Mutating a minibinder against an ABC-type uptake system ATPase component

The surface this binder covers is a set of largely hydrophobic strands, bordered by helices and polar loops, on the ATPase component of a bacterial ABC-type uptake system. The 65-residue minibinder pairs two of its own strands with the target's through backbone hydrogen bonds and lays a helix across the neighboring side chains.

Target sequence: MADLRAQAWQTLSGGERQRVHIARALAQSPRVMFLDEPTNHLDIHHQIEILRMVRRLDLTSIIALHDLNLAAMFCDRIVVLQAGTVAACGTPAEVLTQTLLRKVFRVEAEVSFGPEPGQPHIRFSGV

Starting binder sequence: PAKWVRYEQYVTILLDSGVKIVMLPTGERLPNVYAVREPNGEFSDEEIKEIVLVFYDVMKELRNQ

Co-folded model of the target and the binder:
Amino acid sequence: MADLRAQAWQTLSGGERQRVHIARALAQSPRVMFLDEPTNHLDIHHQIEILRMVRRLDLTSIIALHDLNLAAMFCDRIVVLQAGTVAACGTPAEVLTQTLLRKVFRVEAEVSFGPEPGQPHIRFSGV
Amino acid sequence: PAKWVRYEQYVTILLDSGVKIVMLPTGERLPNVYAVREPNGEFSDEEIKEIVLVFYDVMKELRNQ
């Protein structure tokens, strides 16, 4: 583990900077932490690192994500908005259905489950 | 409407209930998918929906500044 105090801010990777931002947010002692697309512009390794770090925290966290498979890996519940109103709320299995994907996201997809219980896997096939 | 204050890259939102939310608003457009991690079962689905709608409204206000 690198000692981040020994590094200048400008030498940190995007993933390292994001972790510092999250740590500073936690220092404010929030009841709920909200992260708006914290995985943008990161490679897949750092995206998964951020999500796993947040998943281990002992507070309610809400992450805005556009990758539905990453969302399903991370969360207990998903809320989907459409035009500023709630279109769905529930477990990933309840929310990420072929019907919702077609209606809200206007995509064709196959939804399967496993090996993780209750975690859907989405295979996009067209529009 | 919820009261909120911007400080550096953070937005702090205070709900009427007294719940404090810290937000990192780094996205470039209004998000439609919100993944919720709740290790302690603190909020009901109805409370989570309300919190998400507050975030959405704050994001809209930020885009108008």

Every structure and every effect on binding described here is computed, not measured. Each candidate is built on the best design so far and compared with it, and its mutations are carried forward only if it ranks better.

The first candidate combines F43->L, in a binder loop, with Y56->T, in the helix, and ranks about the same as the start. Leucine keeps a backbone hydrogen bond to target R77 but gives up the ring's contacts with target R31, V32 and T60. Threonine only grazes target L81, where tyrosine lies against both L81 and G84. Neither ring appears essential.

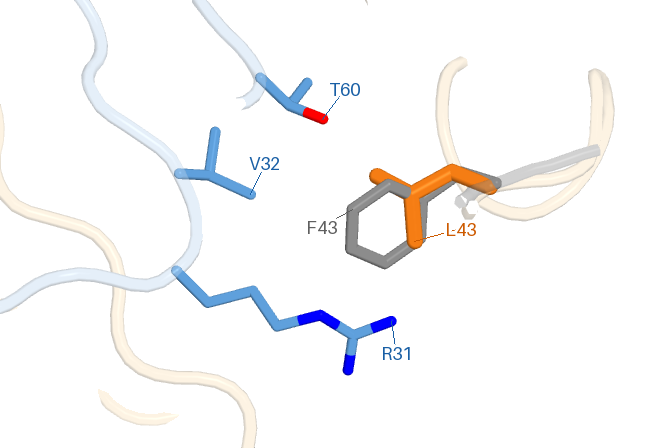
F43->L beside target R31, V32 and T60, with the old side chain gray, the new one orange and target residues blue. Throughout, dashed lines are the polar contacts of just the one model drawn; only those that persist from model to model count as bonds in the text.

With the loop mutations Q9->D and P25->Y, predicted affinity increases greatly, and this becomes the best design so far. Binder position 9 trades a hydrogen bond to target H21 for a salt bridge to target R24, taking over from binder E8. Binder Y10 shifts to target Q28, and binder L24 gains contact with target A25. Tyrosine at 25, like proline, hardly reaches target D36. Better charge pairing or a backbone freed from proline's constraint could explain the gain, but neither mutation is tested alone.

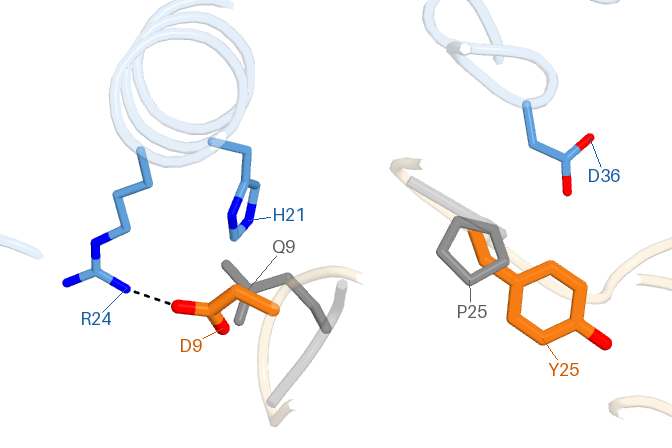
Q9->D and P25->Y with target H21, R24 and D36.

N32->I, in the loop leading into the binder's fourth strand, leaves the ranking essentially unchanged. The backbone hydrogen bond to target L81 persists, while the side chain moves its contact from L81 to target F105. Isoleucine suits an aromatic neighbor, but exchanging one contact for another seems to bring no net benefit.

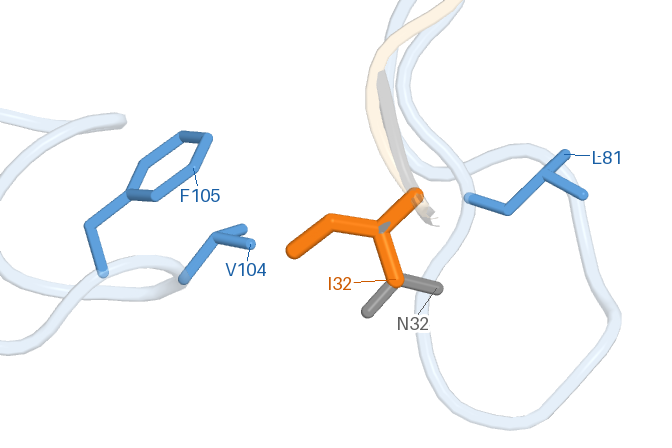
N32->I among target L81, V104 and F105.

Pairing Y10->H, in a loop, with M23->Y, in the third strand, gives a candidate that ranks far worse. Histidine loses the hydrogen bond and most of the contact with target Q28. The new tyrosine retains methionine's contact with target F34 and hydrogen-bonds to target D36, but binder T26 no longer rests against D36, and binder E28 loses its hydrogen bonds to target N40 and H41. The bulkier ring may disturb that loop, though either mutation could be responsible for the drop.

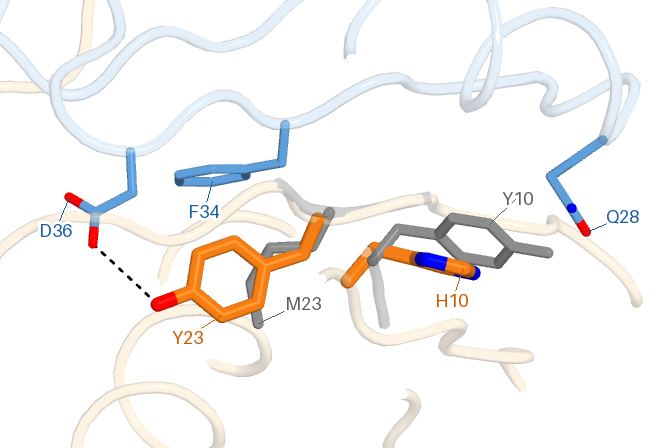
M23->Y and Y10->H with target Q28, F34 and D36.

The next candidate carries A35->L and V36->R in the fourth strand, and predicted affinity decreases sharply. Both positions keep their backbone pairing. Alanine fits against target A71, F74 and C75, whereas leucine adds target I63 and L65 and loses F74. Arginine gives up valine's contact with target I62 and puts a positive charge near target R77, whose salt bridge to binder E38 disappears. Crowding and charge repulsion are both plausible causes.

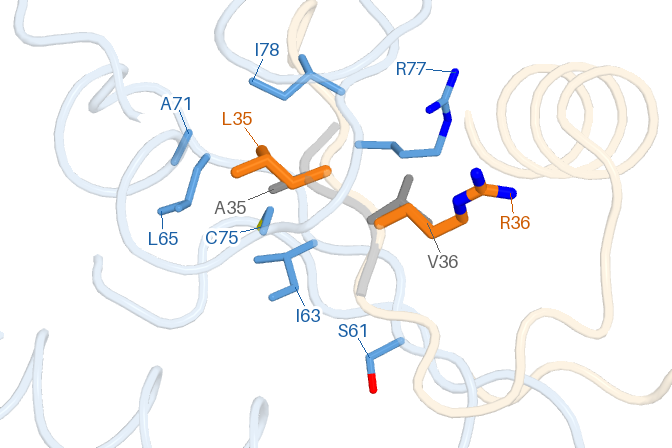
A35->L and V36->R amid target I63, L65, A71, C75 and R77.

K49->L, in the helix, makes no real difference to predicted affinity. Lysine already lies against target V86 and C89, presumably through its hydrocarbon stem. Leucine keeps both and adds target V79, while binder D45 loses touch with C89. Either side chain seems to supply enough nonpolar surface.

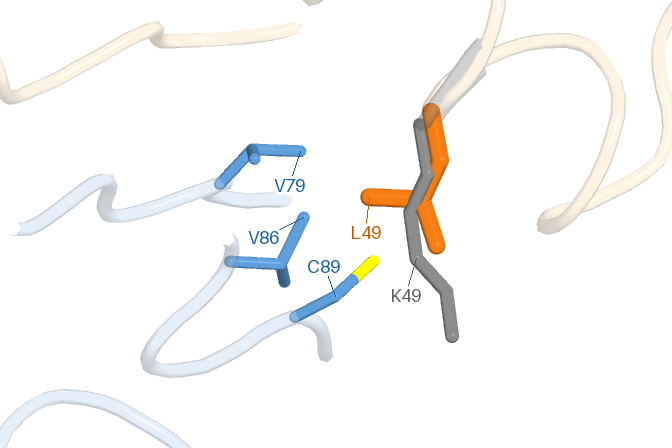
K49->L next to target V79, V86 and C89.

Further along the helix, F55->L ranks better and joins Q9->D and P25->Y in the best design so far. Phenylalanine and leucine both sit against target F34 and I62, so the contacts alone do not explain the improvement. A smaller, more flexible hydrophobic side chain may settle more easily onto this patch.

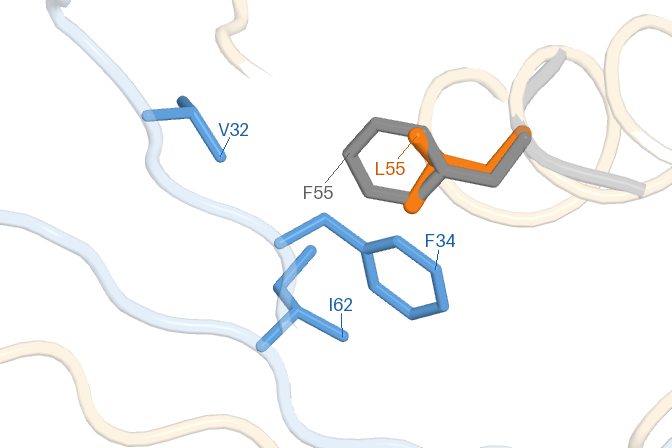
F55->L facing target V32, F34 and I62.

Two helix mutations, K49->Q and Y56->Q, together rank level with the best design so far. Glutamine at 49 covers target V86 and C89 as lysine does, suggesting that the positive charge matters little. At 56, glutamine holds on to target L81 but not G84, a second sign that this tyrosine is replaceable.

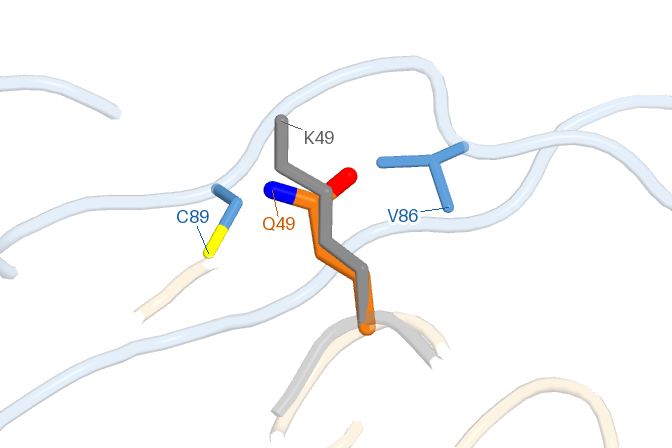
K49->Q alongside target V86 and C89.

Predicted affinity holds steady when the loop mutations R29->M and F43->Y are combined. Methionine forfeits arginine's salt bridge to target E37 and hydrogen bond to target H66, and only brushes target D36. Tyrosine meets target V32 and T60 just as phenylalanine does. The lost polar bonds may be worth little because water competes for the same groups.

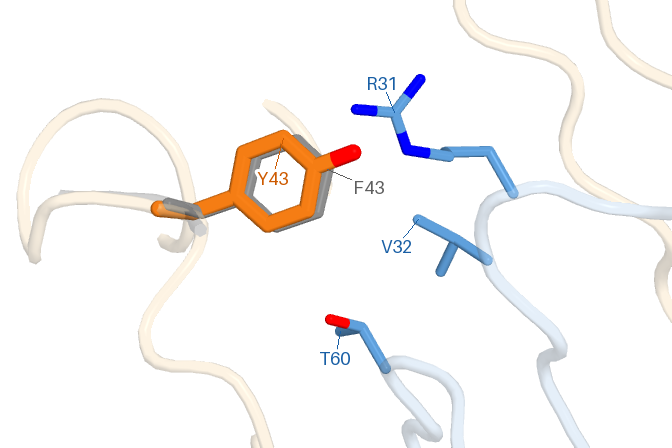
F43->Y near target R31, V32 and T60.

A candidate with E38->D in a loop and L53->E in the helix ranks neither better nor worse. Aspartate preserves the contact with target T60 and the backbone hydrogen bond to target D76, and adds a hydrogen bond to T60. Glutamate at 53 stays on target V86 but loses leucine's contact with target L81. A polar gain may offset a hydrophobic loss, or both may be minor.

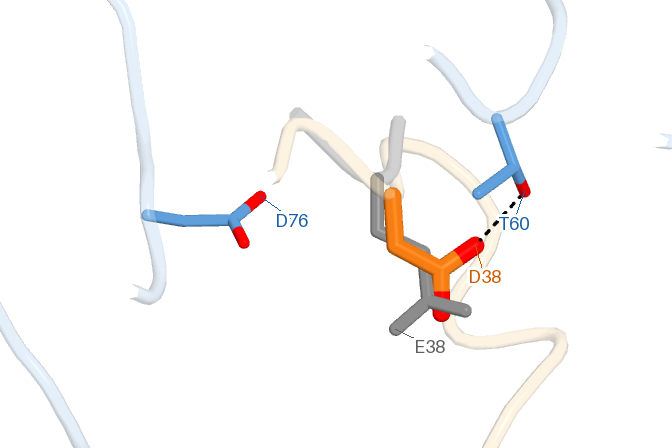
E38->D with target T60 and D76.

V52->L lengthens a helix side chain, with no clear effect on the ranking. Valine touches target V79 and L81, while leucine touches target V79 and I62, so the hydrophobic contact shifts without obviously growing. Binder E28 also loses its hydrogen bonds to target N40 and H41, which suggests that their loss alone does not account for the drop with Y10->H and M23->Y.

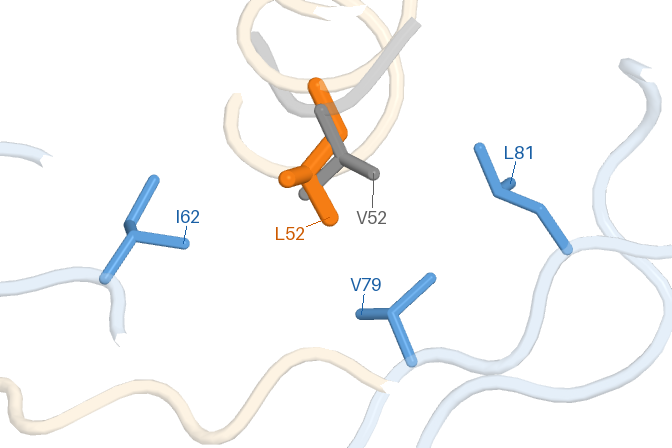
V52->L against target I62, V79 and L81.

In the third strand, V22->E leaves predicted affinity about where it is. Glutamate maintains valine's contacts with target A25, Q28 and P30 and the backbone pairing with target V32 and F34, perhaps with its charge turned toward water. Nearby, binder E8 replaces binder D9 as the partner of target R24, and binder Y10 moves from target Q28 to H21. This resembles the starting arrangement, so the earlier gain is hard to assign to those particular contacts.

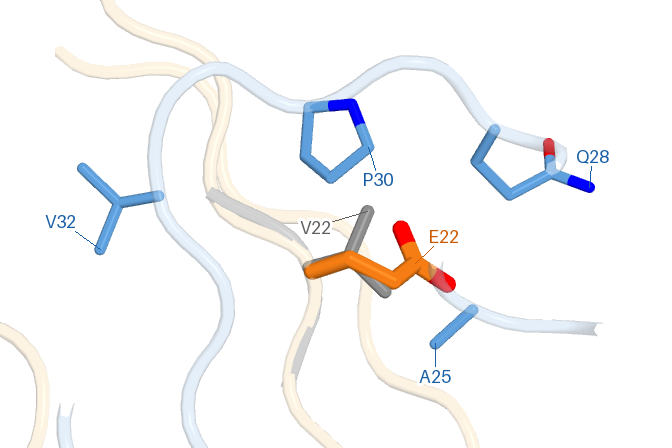
V22->E surrounded by target A25, Q28, P30 and V32.

The helix mutation I51->L ranks on a par with the best design so far. Isoleucine only skims target V32 and I62, and leucine makes fuller contact with I62. The position seems peripheral enough that rearranging its branches matters little.

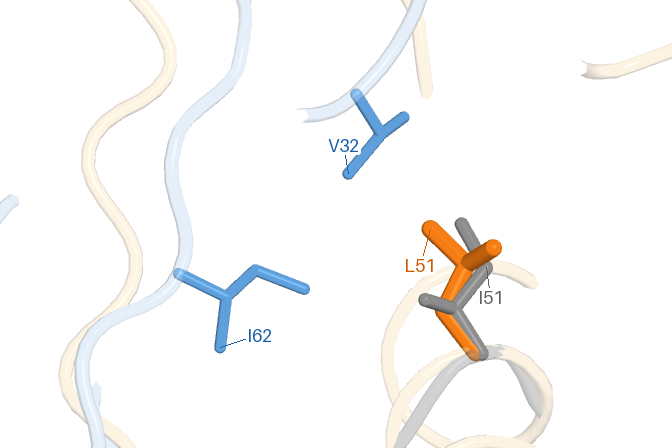
I51->L near target V32 and I62.

Back in the third strand, V22->M produces no appreciable change in rank. Methionine has the same neighbors as valine, target A25, Q28 and P30, and the same backbone bonds. Around it, binder K20 gains contact with target P30, while binder Y10 loses its hydrogen bond to target Q28. With valine, glutamate and methionine all accepted, the backbone probably matters more here than the side chain.

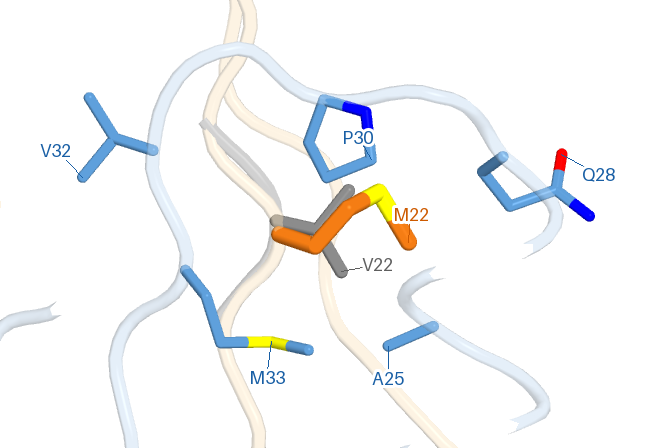
V22->M with target A25, Q28, P30, V32 and M33.

With L55->K in the helix, predicted affinity decreases. Lysine still touches target F34 and forms a salt bridge with target D36, but it loses leucine's contact with target I62. The new ion pair apparently fails to repay the cost of placing a charge on a hydrophobic patch. Binder residues 8 to 10 also switch partners, although a similar switch carries no evident penalty with V22->E.

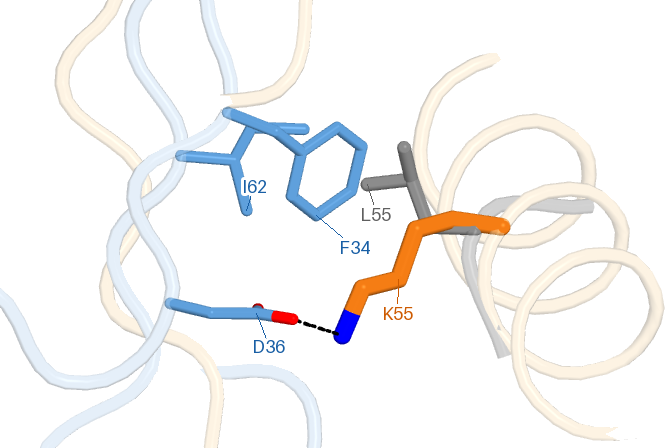
L55->K beside target F34, D36 and I62.

N40->H, in the loop after the fourth strand, ranks much the same. Histidine reproduces asparagine's hydrogen bond to target D58 and also leans against that residue. Both side chains can donate a hydrogen bond, and the extra surface appears to add little.

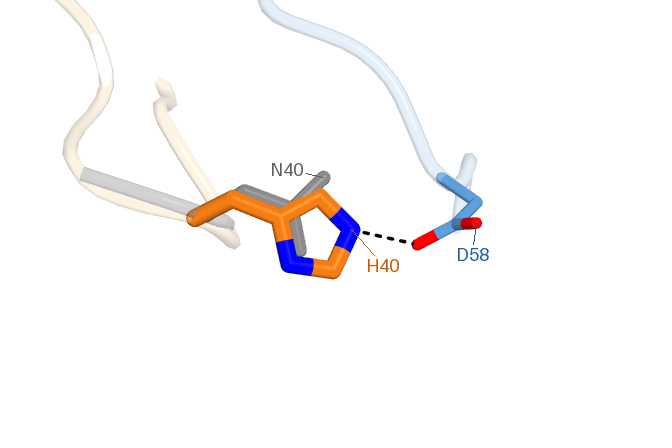
N40->H next to target D58.

Combining E28->L in a loop with Y34->F in the fourth strand has little effect on predicted affinity. Leucine touches target N40 but cannot make glutamate's hydrogen bonds to target N40 and H41. The binder's new phenylalanine keeps tyrosine's contacts with target F34, I62 and L81 and its backbone pairing with target V79. Among these nonpolar neighbors, the hydroxyl seems dispensable.

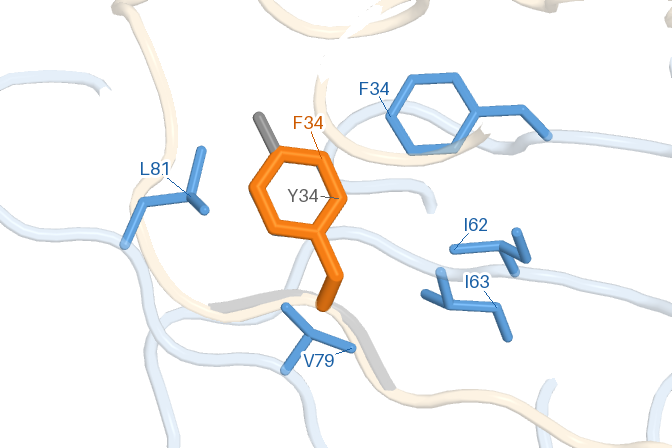
Binder Y34->F among target F34, I62, I63, V79 and L81.

A35->G removes a side chain from the fourth strand, and the ranking stays about the same. Glycine retains the backbone pairing with target I63 but loses alanine's contacts with target A71, F74 and C75. The methyl group appears unnecessary. This fits a site that accepts small residues, though it does not establish that leucine causes the drop seen with A35->L and V36->R.

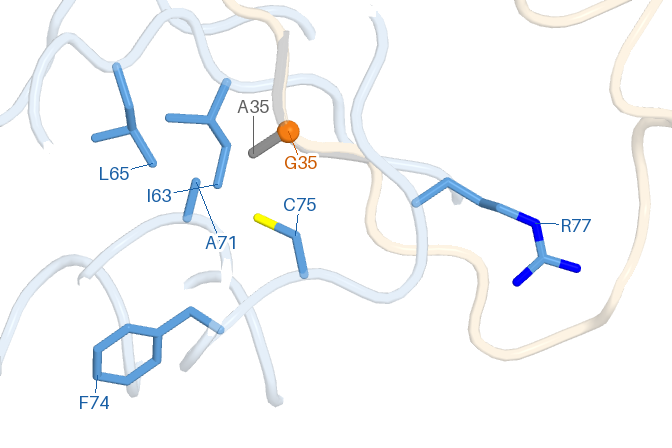
A35->G with target I63, L65, A71, F74, C75 and R77.

The best design overall carries Q9->D, P25->Y and F55->L. It ranks far better than the start, and its interface is predicted with confidence.

Final binder sequence: PAKWVRYEDYVTILLDSGVKIVMLYTGERLPNVYAVREPNGEFSDEEIKEIVLVLYDVMKELRNQ

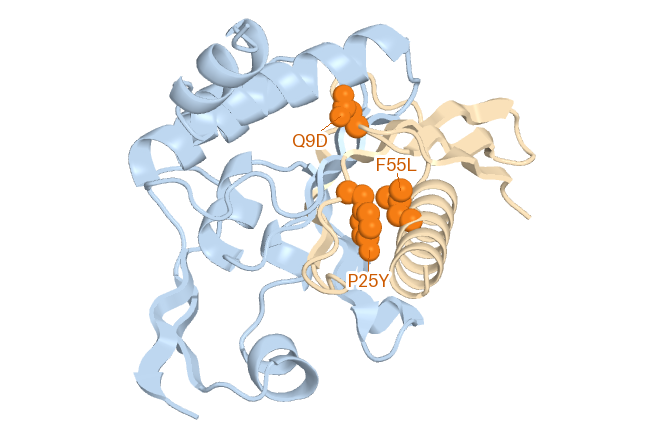
The whole final complex, with the target pale blue, the binder pale orange and the side chains from Q9->D, P25->Y and F55->L as orange spheres.

The predictions favor a binder that pairs backbone to backbone with this target and covers its nonpolar strand surfaces. Binder residues 20 to 24 run along target R31 to D36, while binder residues 32 to 37 pair with target S61 to L65 on one side and target D76 to L81 on the other. Hydrophobic side chains at binder 21, 23, 24 and 33, an aromatic ring at 34 and a salt bridge from binder R37 to target D76 fill out this modelled core, although their individual contributions are untested. The better-ranked designs keep a small residue at 35 and valine at 36.

In the binder's helix, the clearest preference is at 55, where leucine against target F34 and I62 outranks both phenylalanine and lysine. Valine and leucine serve equally at 52. In the loops, aspartate at 9, near target R24, and tyrosine at 25 are favored as a pair. Binder positions 22, 28, 29, 32, 38, 40, 43, 49, 51, 53 and 56 tolerate the replacements tried, and an added contact at these sites does not by itself raise predicted affinity.

The predictions argue against lysine at binder 55, against histidine at 10 combined with tyrosine at 23, and against leucine at 35 combined with arginine at 36, which brings extra bulk to the paired strand and a like charge next to target R77.